Researcher: The target is a bacterial thioesterase, with this sequence: MPRVFTQTFTVPPDAIDELRHVNNLKYLAWMQDVAIAHSTARGWPLERYLRSGAGFVVRSHAIEYRRPAFLGEEIALHTWVAGFGQRSSPRKYLFRRTRDNQILATAETGWVFVDFRSGQPRDIPDDLRAAFEVVPPEEEEALLAA

The starting minibinder is: SKEDLKEIKDLEEYIADLKVILKQLGKSKEFVEIKIKGKDKNGKDATEIIFEPAAVAFGEFFQRQKNKYEARRDELKRRQ

The two are predicted to dock like this:
């Protein structure tokens, strides 16, 4: 559990498009929110990044939709840090419907650590690296099988 | 209280930092790559790649957080 952070939520009405299933772009917003919540739980809330003068910005998202989600369904959103580069960190996500344990989507965000004043990449500090336990790609199969 | 005045000062600093971040984002020529995989209406694998300006991709989050800090600061100031 310490390596994987989980939030559970119910699909709200404002997430539903004209086809009565979750708008695909809402998944991206949920990804960003859960990443911040995970960082906060590990002792790195936004305020700590602001005081340090540096933080993560998104370079890329990748998302694979496997099944649609509908109004009122409960989703368990799991997220974990998949690695640390010198100045970058991949984060992965698993959206699972709690009723039947089906995978709705999988996703990845490429984060880059930047100096807020210059906008240039900066080395990720050791104490920030130490706050997260990495789940490498070879261990992810057990998470998906659960 | 002294605790409230300390919090107001911290919030002012966070707000100032977020203004810098939002200004930097507004000037950025950078794009966020968004890769979307799924099935089309015929059940065939489909992949779409979208390039979104960095200011759009995560500027809303930083703006929302700034608004939150401003509201909290203003609440505390009303109690002074």
């Amino acid at each position: 559990m310490p390596r994987v952070f989980t939030q559970t939520f119910t699909v709200p009405p404002d997430a539903i498009d004209e086809l009565r299933h979750v708008n695909n772009l809402k998944y991206l917003a949920w990804m960003q929110d859960v990443a911040i919540a995970h960082s906060t739980a590990r002792g790195w809330p936004l305020e700590r990044y602001l005081r340090s003068g540096a933080g993560f910005v998104v370079r890329s998202h990748a998302i694979e939709y496997r099944r649609p989600a509908f109004l009122g369904e409960e989703i368990a959103l799991h997220t974990w840090v998949a690695g640390f580069g010198q100045r970058s960190s991949p984060r992965k996500y698993l959206f699972r419907r709690t009723r039947d344990n089906q995978i709705l989507a999988t996703a990845e965000t490429g984060w880059v650590f930047v100096d807020f004043r210059s906008g240039q990449p900066r080395d990720i500090p050791d104490d920030l690296r130490a706050a997260f336990e990495v789940v490498p790609p070879e261990e992810e199969e057990a998470l998906l099988a659960a | 209280s002294k605790e409230d005045l300390k919090e107001i000062k911290d919030l002012e600093e966070y707000i100032a930092d977020l203004k810098v971040i939002l200004k930097q984002l507004g000037k950025s020529k950078e794009f966020v790559e968004i890769k979307i995989k799924g099935k089309d209406k015929n059940g065939k694998d489909a992949t779409e790649i979208i390039f979104e300006p960095a200011a759009v991709a995560f500027g809303e989050f930083f703006q929302r957080q700034k608004n939150k800090y401003e509201a909290r600061r203003d609440e505390l100031k009303r109690r002074q």

Modeller: Every binding outcome here, like every structure, comes from computation rather than measurement.

Researcher: The first round is Glu30Asp, in a binder loop. How does it fare?

Modeller: It is predicted to be tolerated, with little change, so the starting design remains the template, the best design so far. Neither side chain makes a lasting contact with the target, which probably explains why a shorter acid makes no difference.

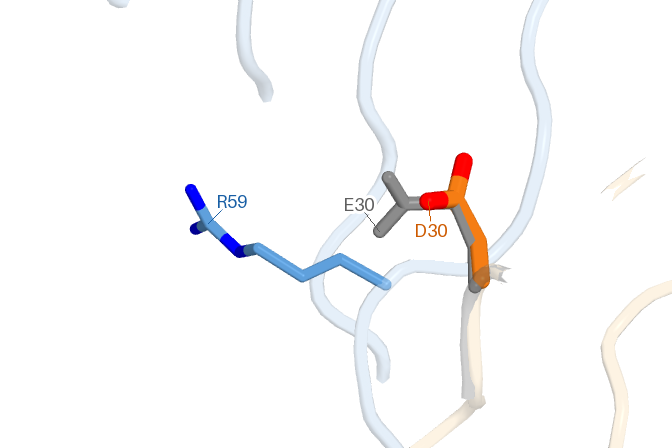
Binder Glu30Asp near target Arg59, with the old side chain in gray, the new one in orange and the target in blue. The close-ups each come from a single predicted structure, whose polar contacts are dashed; a bond that most other predictions lack is treated as absent in the text.

Researcher: What about Tyr69Lys, in the binder's second helix?

Modeller: Predicted affinity falls. Tyrosine rests against target Glu47 and hydrogen-bonds to it, whereas lysine forms a salt bridge with it. In this template, the charge pair seems a poor exchange for the ring and its hydroxyl.

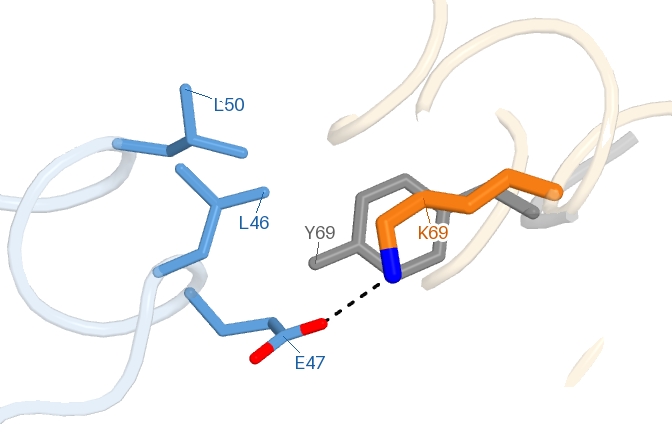
Binder Tyr69Lys with target Leu46, Glu47 and Leu50.

Researcher: And Ile36Phe, on the binder's first strand?

Modeller: The calculation has no real preference, so isoleucine stays. Phenylalanine keeps the contacts with target Ile63 and Tyr65 and also reaches Asn24. There appears to be room for a ring, but no reward for it.

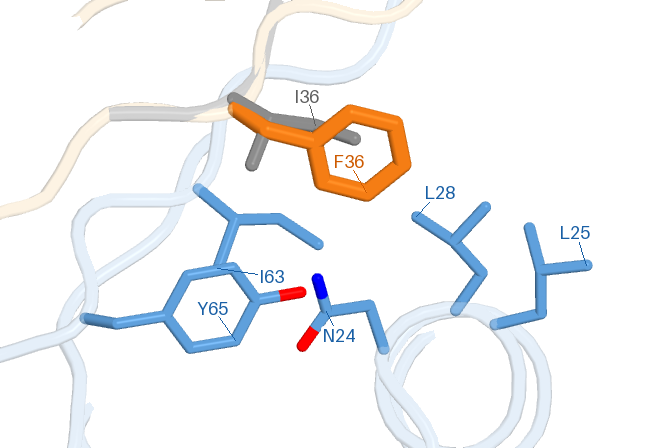
Binder Ile36Phe among target Asn24, Leu25, Leu28, Ile63 and Tyr65.

Researcher: What does Phe62Trp do in the second helix?

Modeller: Predicted binding is about the same, and the template stands. Phenylalanine only grazes target Leu46, while the larger tryptophan settles against it. The closer contact brings no evident benefit.

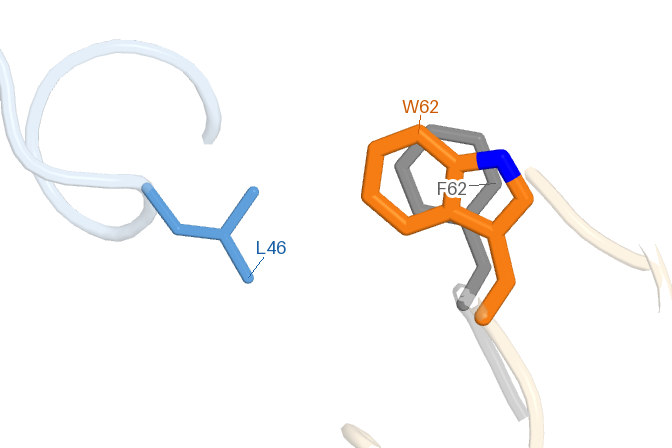
Binder Phe62Trp beside target Leu46.

Researcher: How about Ala57Leu, in the same helix?

Modeller: It is predicted to be neutral and is not kept. Leucine, like alanine, only brushes target Gln32, so its extra carbons seem to add little to the interface.

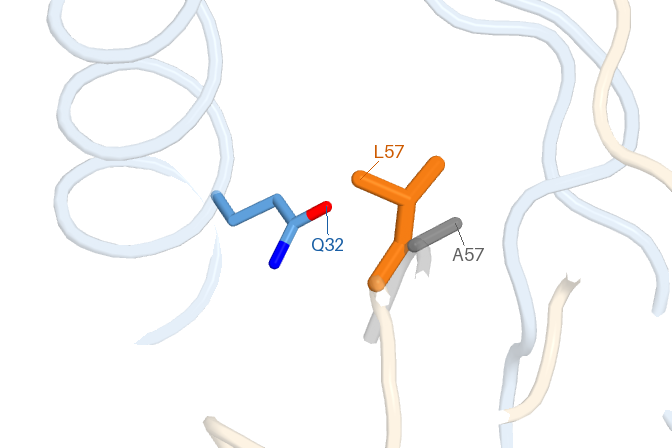
Binder Ala57Leu beside target Gln32.

Researcher: What happens with Tyr14Gly, in the binder's first helix?

Modeller: That is predicted to impair binding. Tyrosine lies against target Glu47 and Leu50, and glycine retains only a faint touch on Leu50. The lost packing may contribute, as may glycine's flexibility, which tends to destabilize helices.

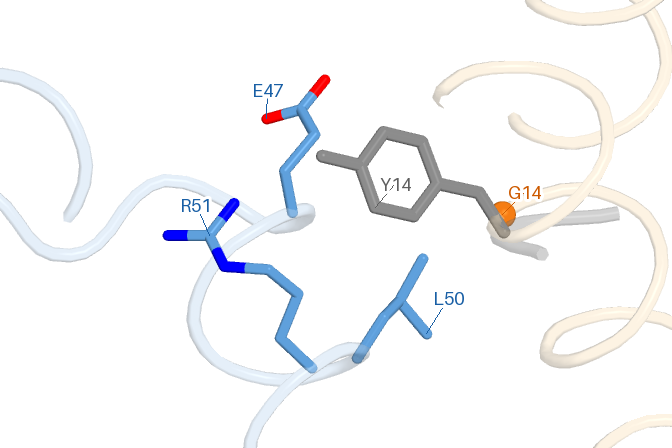
Binder Tyr14Gly with target Glu47, Leu50 and Arg51.

Researcher: And Ile34Asn, on the strand?

Modeller: The variant is a poorer predicted binder. Isoleucine contacts target Leu28 and His61, but asparagine keeps only His61. A small polar amide is probably a weak partner for the nonpolar surface of Leu28.

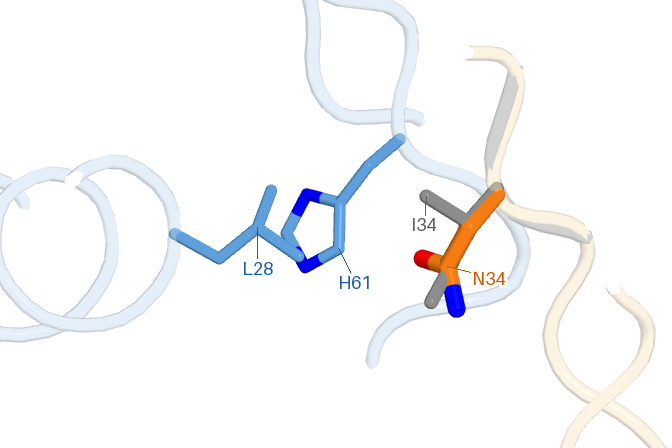
Binder Ile34Asn with target Leu28 and His61.

Researcher: How does Tyr14Asp compare with the template?

Modeller: It is disfavored by the calculation. Aspartate still contacts target Glu47 and Leu50 and adds a salt bridge to Arg51, but it brings a negative charge close to Glu47. That repulsion plausibly outweighs the new attraction.

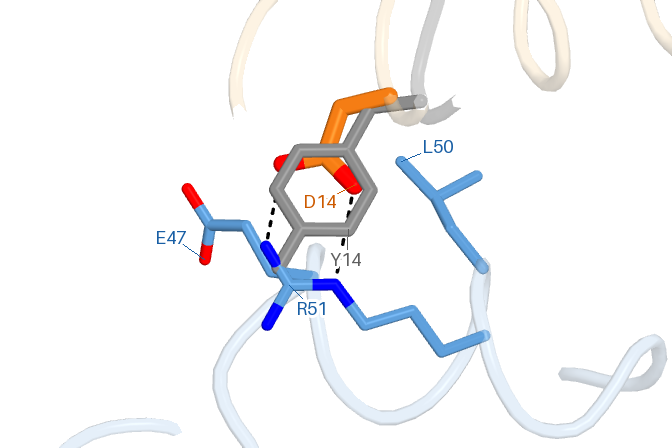
Binder Tyr14Asp with target Glu47, Leu50 and Arg51.

Researcher: What comes of Ile34Trp?

Modeller: It is predicted to be damaging. Tryptophan keeps the contacts with target Leu28 and His61 and adds Ile63, so contacts alone do not explain the result. Taken with the asparagine variant, it suggests that this site prefers a compact, nonpolar, beta-branched residue, a kind well suited to strands.

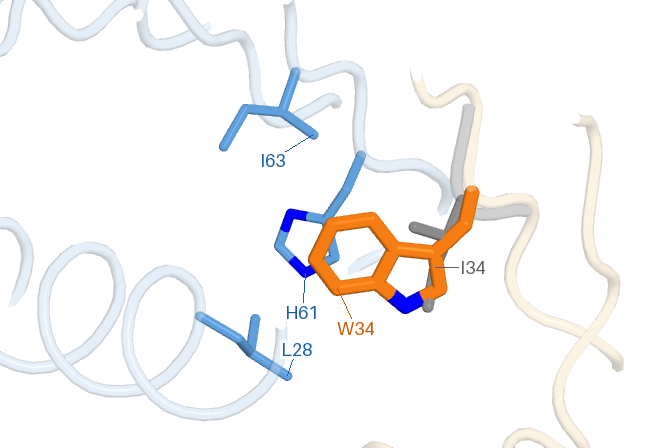
Binder Ile34Trp with target Leu28, His61 and Ile63.

Researcher: And Val32Asn, on the same strand?

Modeller: Predicted affinity falls sharply. Valine sits against target Val58, but the asparagine variant cannot be placed reliably on the target, so its contacts are unknown. Binder Glu33, Lys35 and Lys37 pair through their backbones with the target strand running from Arg59 to Tyr65. Valine may help seat one end of that pairing in a way a polar residue cannot.

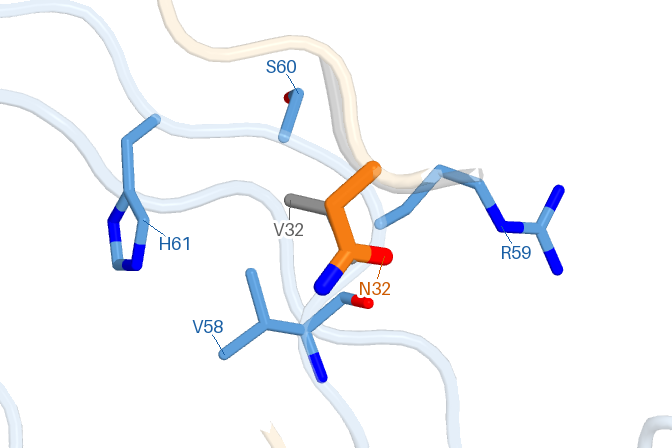
Binder Val32Asn with target Val58, Arg59, Ser60 and His61.

Researcher: What about Asp17Val, in the first helix?

Modeller: It is predicted to improve binding, and this variant becomes the template. Aspartate contacts target Leu50 alone, whereas valine reaches both Leu50 and Phe116. Binder Tyr69 also gains a contact with target Leu50. The likely reason is that a nonpolar side chain covers this hydrophobic patch without the cost of stripping water from a charge.

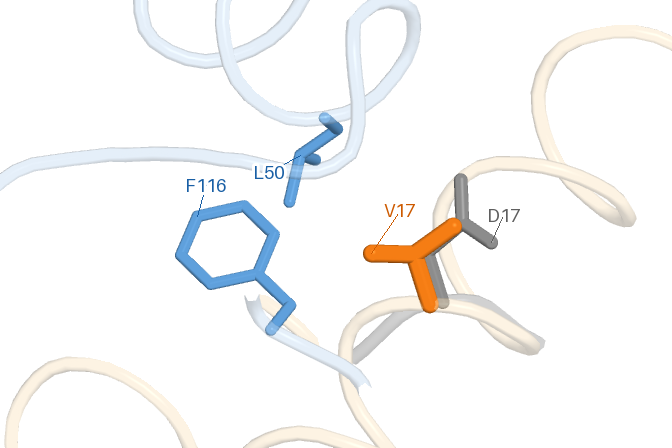
Binder Asp17Val with target Leu50 and Phe116.

Researcher: How does Lys37Arg fare on the strand?

Modeller: Predicted affinity holds level with the new template, so lysine stays. Both residues touch target Glu64 and make backbone hydrogen bonds with Ile63 and Tyr65, bonds that need no particular side chain. Elsewhere, binder Phe61 loses contact with target Gln32, at no apparent cost.

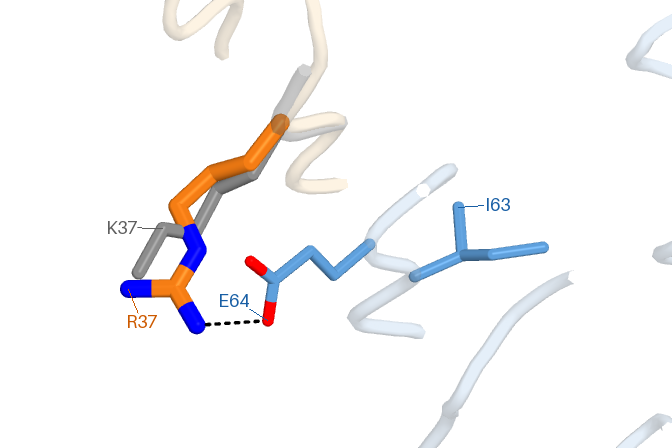
Binder Lys37Arg with target Ile63 and Glu64.

Researcher: And Phe58Asn, in the second helix?

Modeller: The calculation favors it, and it joins Val17 in the template. Asparagine preserves phenylalanine's contacts with target Val57 and Val58 and adds a hydrogen bond to the backbone of that Val58. Binder Phe62 now also rests on target Val57. The amide probably satisfies a backbone group that the ring cannot, and its smaller size may let the neighboring side chain move in.

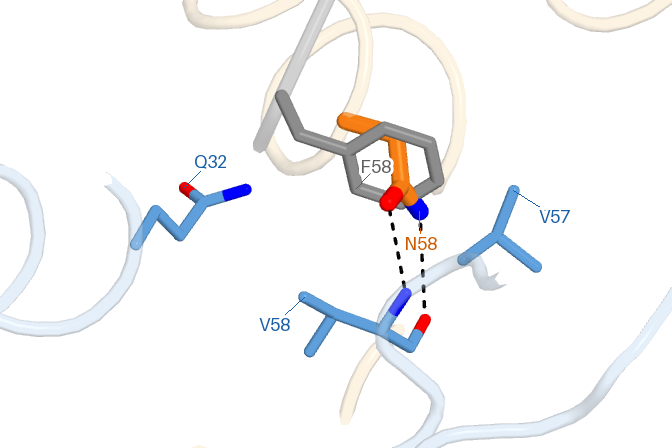
Binder Phe58Asn with target Gln32, Val57 and Val58.

Researcher: What does Tyr14Asn do on this template?

Modeller: It is predicted to be tolerated, without a gain, so tyrosine remains. Here tyrosine contacts target Glu47, Leu50 and Arg51 and hydrogen-bonds to Arg51, while asparagine keeps only Leu50. The ring thus looks dispensable, and the earlier losses may owe more to glycine's flexibility and aspartate's charge. The template has changed since those rounds, though, so the comparison is imperfect.

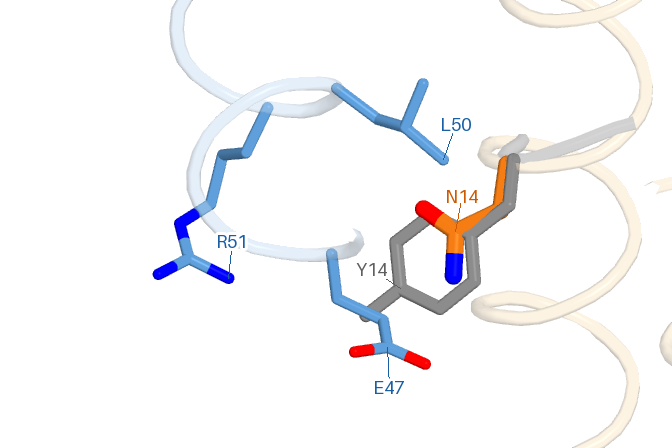
Binder Tyr14Asn with target Glu47, Leu50 and Arg51.

Researcher: How about Val32Ile, on the strand?

Modeller: It gives a comparable predicted binder and is not carried forward. Valine now touches target Val58, Arg59 and Ser60, and isoleucine keeps all but Ser60. Binder Glu33 loses its backbone hydrogen bond to target Arg59, and binder Ile36 its contact with target Ile63. Unlike asparagine, isoleucine is nonpolar and beta-branched, which may be what matters most here.

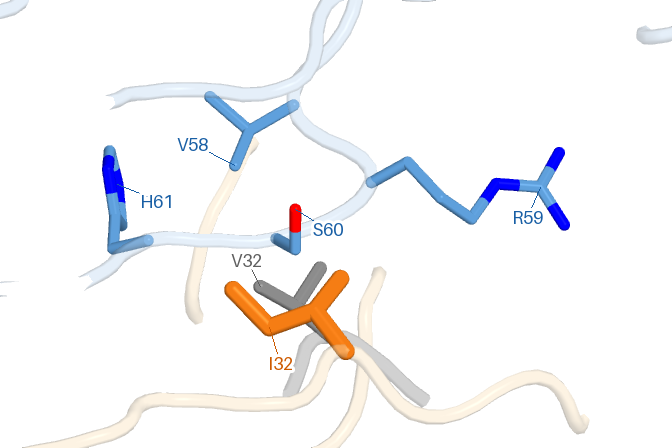
Binder Val32Ile with target Val58, Arg59, Ser60 and His61.

Researcher: And Tyr69Ile, in the second helix?

Modeller: Predicted binding hardly moves, and the template is unchanged. Tyrosine lies against target Leu46, Glu47 and Leu50 and hydrogen-bonds to Glu47, yet isoleucine has no persistent contact at all. The contacts do not explain this tolerance. The earlier penalty may be specific to lysine, or the present template may depend less on this position.

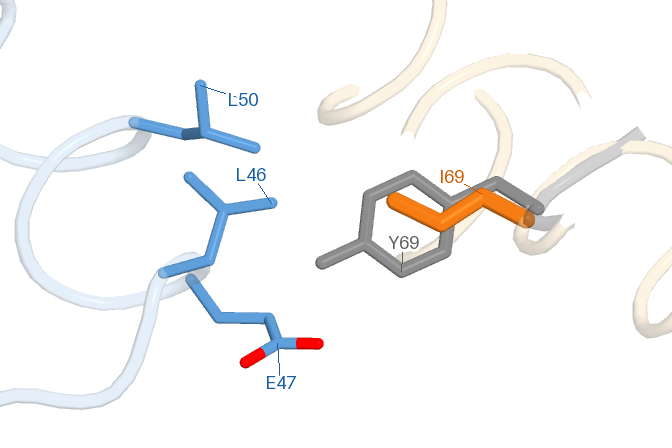
Binder Tyr69Ile with target Leu46, Glu47 and Leu50.

Researcher: What happens with Glu12Asp, in the first helix?

Modeller: The calculation is indifferent, and glutamate stays. Neither residue engages the target consistently and the charge is conserved, so the interface is probably unaffected.

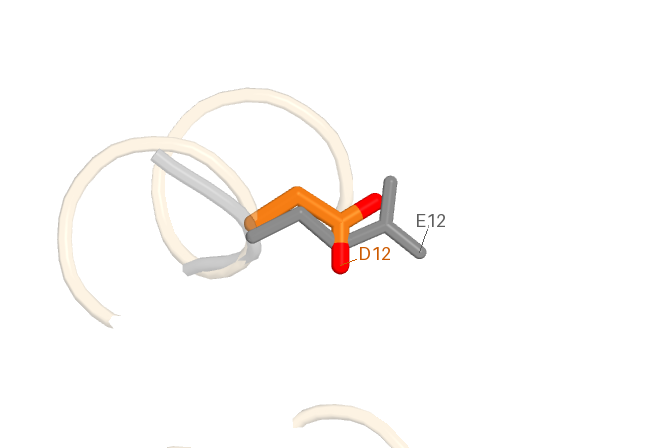
Close-up of binder Glu12Asp.

Researcher: Which design is best overall?

Modeller: The one carrying Asp17Val + Phe58Asn, a far better predicted binder than the start, with a confidently modelled interface. Its sequence is: SKEDLKEIKDLEEYIAVLKVILKQLGKSKEFVEIKIKGKDKNGKDATEIIFEPAAVANGEFFQRQKNKYEARRDELKRRQ

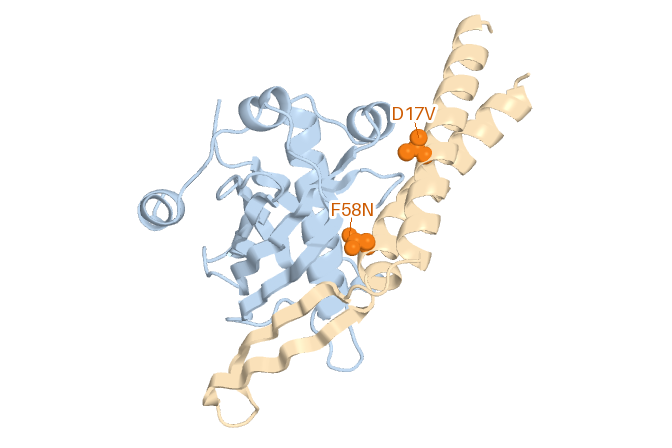
The whole final complex, with the target in pale blue, the binder in pale orange and the side chains from Asp17Val + Phe58Asn as orange spheres.

Researcher: What does this target want from a binder?

Modeller: The predictions favor a strand that pairs with the target's own, with helices covering the surface beside it. Binder residues 33, 35 and 37 supply backbone hydrogen bonds to target Arg59, His61, Ile63 and Tyr65. The alternating positions suit nonpolar side chains: valine or isoleucine at 32, isoleucine at 34, and isoleucine or phenylalanine at 36.

On the binder's helices, the calculation prefers a small hydrophobic residue, valine, at 17, facing target Leu50 and Phe116, a patch also covered by binder Leu18 and Ile21. At binder position 58 it prefers asparagine, which can both pack and hydrogen-bond to the target's backbone. The final model also has binder Gln24 bonding to the backbone of target Ser118 and binder Arg64 forming a salt bridge with target Asp33, though no substitution tests either. Binder Tyr14 and Tyr69 lie around target Glu47 and Leu50, but once Val17 and Asn58 are present, Tyr14Asn and Tyr69Ile are each predicted to be tolerated.

The predictions argue most strongly against asparagine at binder position 32. On the starting design they also disfavor asparagine or bulky tryptophan at 34, glycine or aspartate at 14, and lysine at 69. Larger side chains at 36, 57 and 62 earn nothing, and a new salt bridge is no guarantee of a gain. What they favor is matching each side chain to the surface it faces, with nonpolar groups on the hydrophobic patch and a hydrogen-bonding group where the target's backbone is within reach.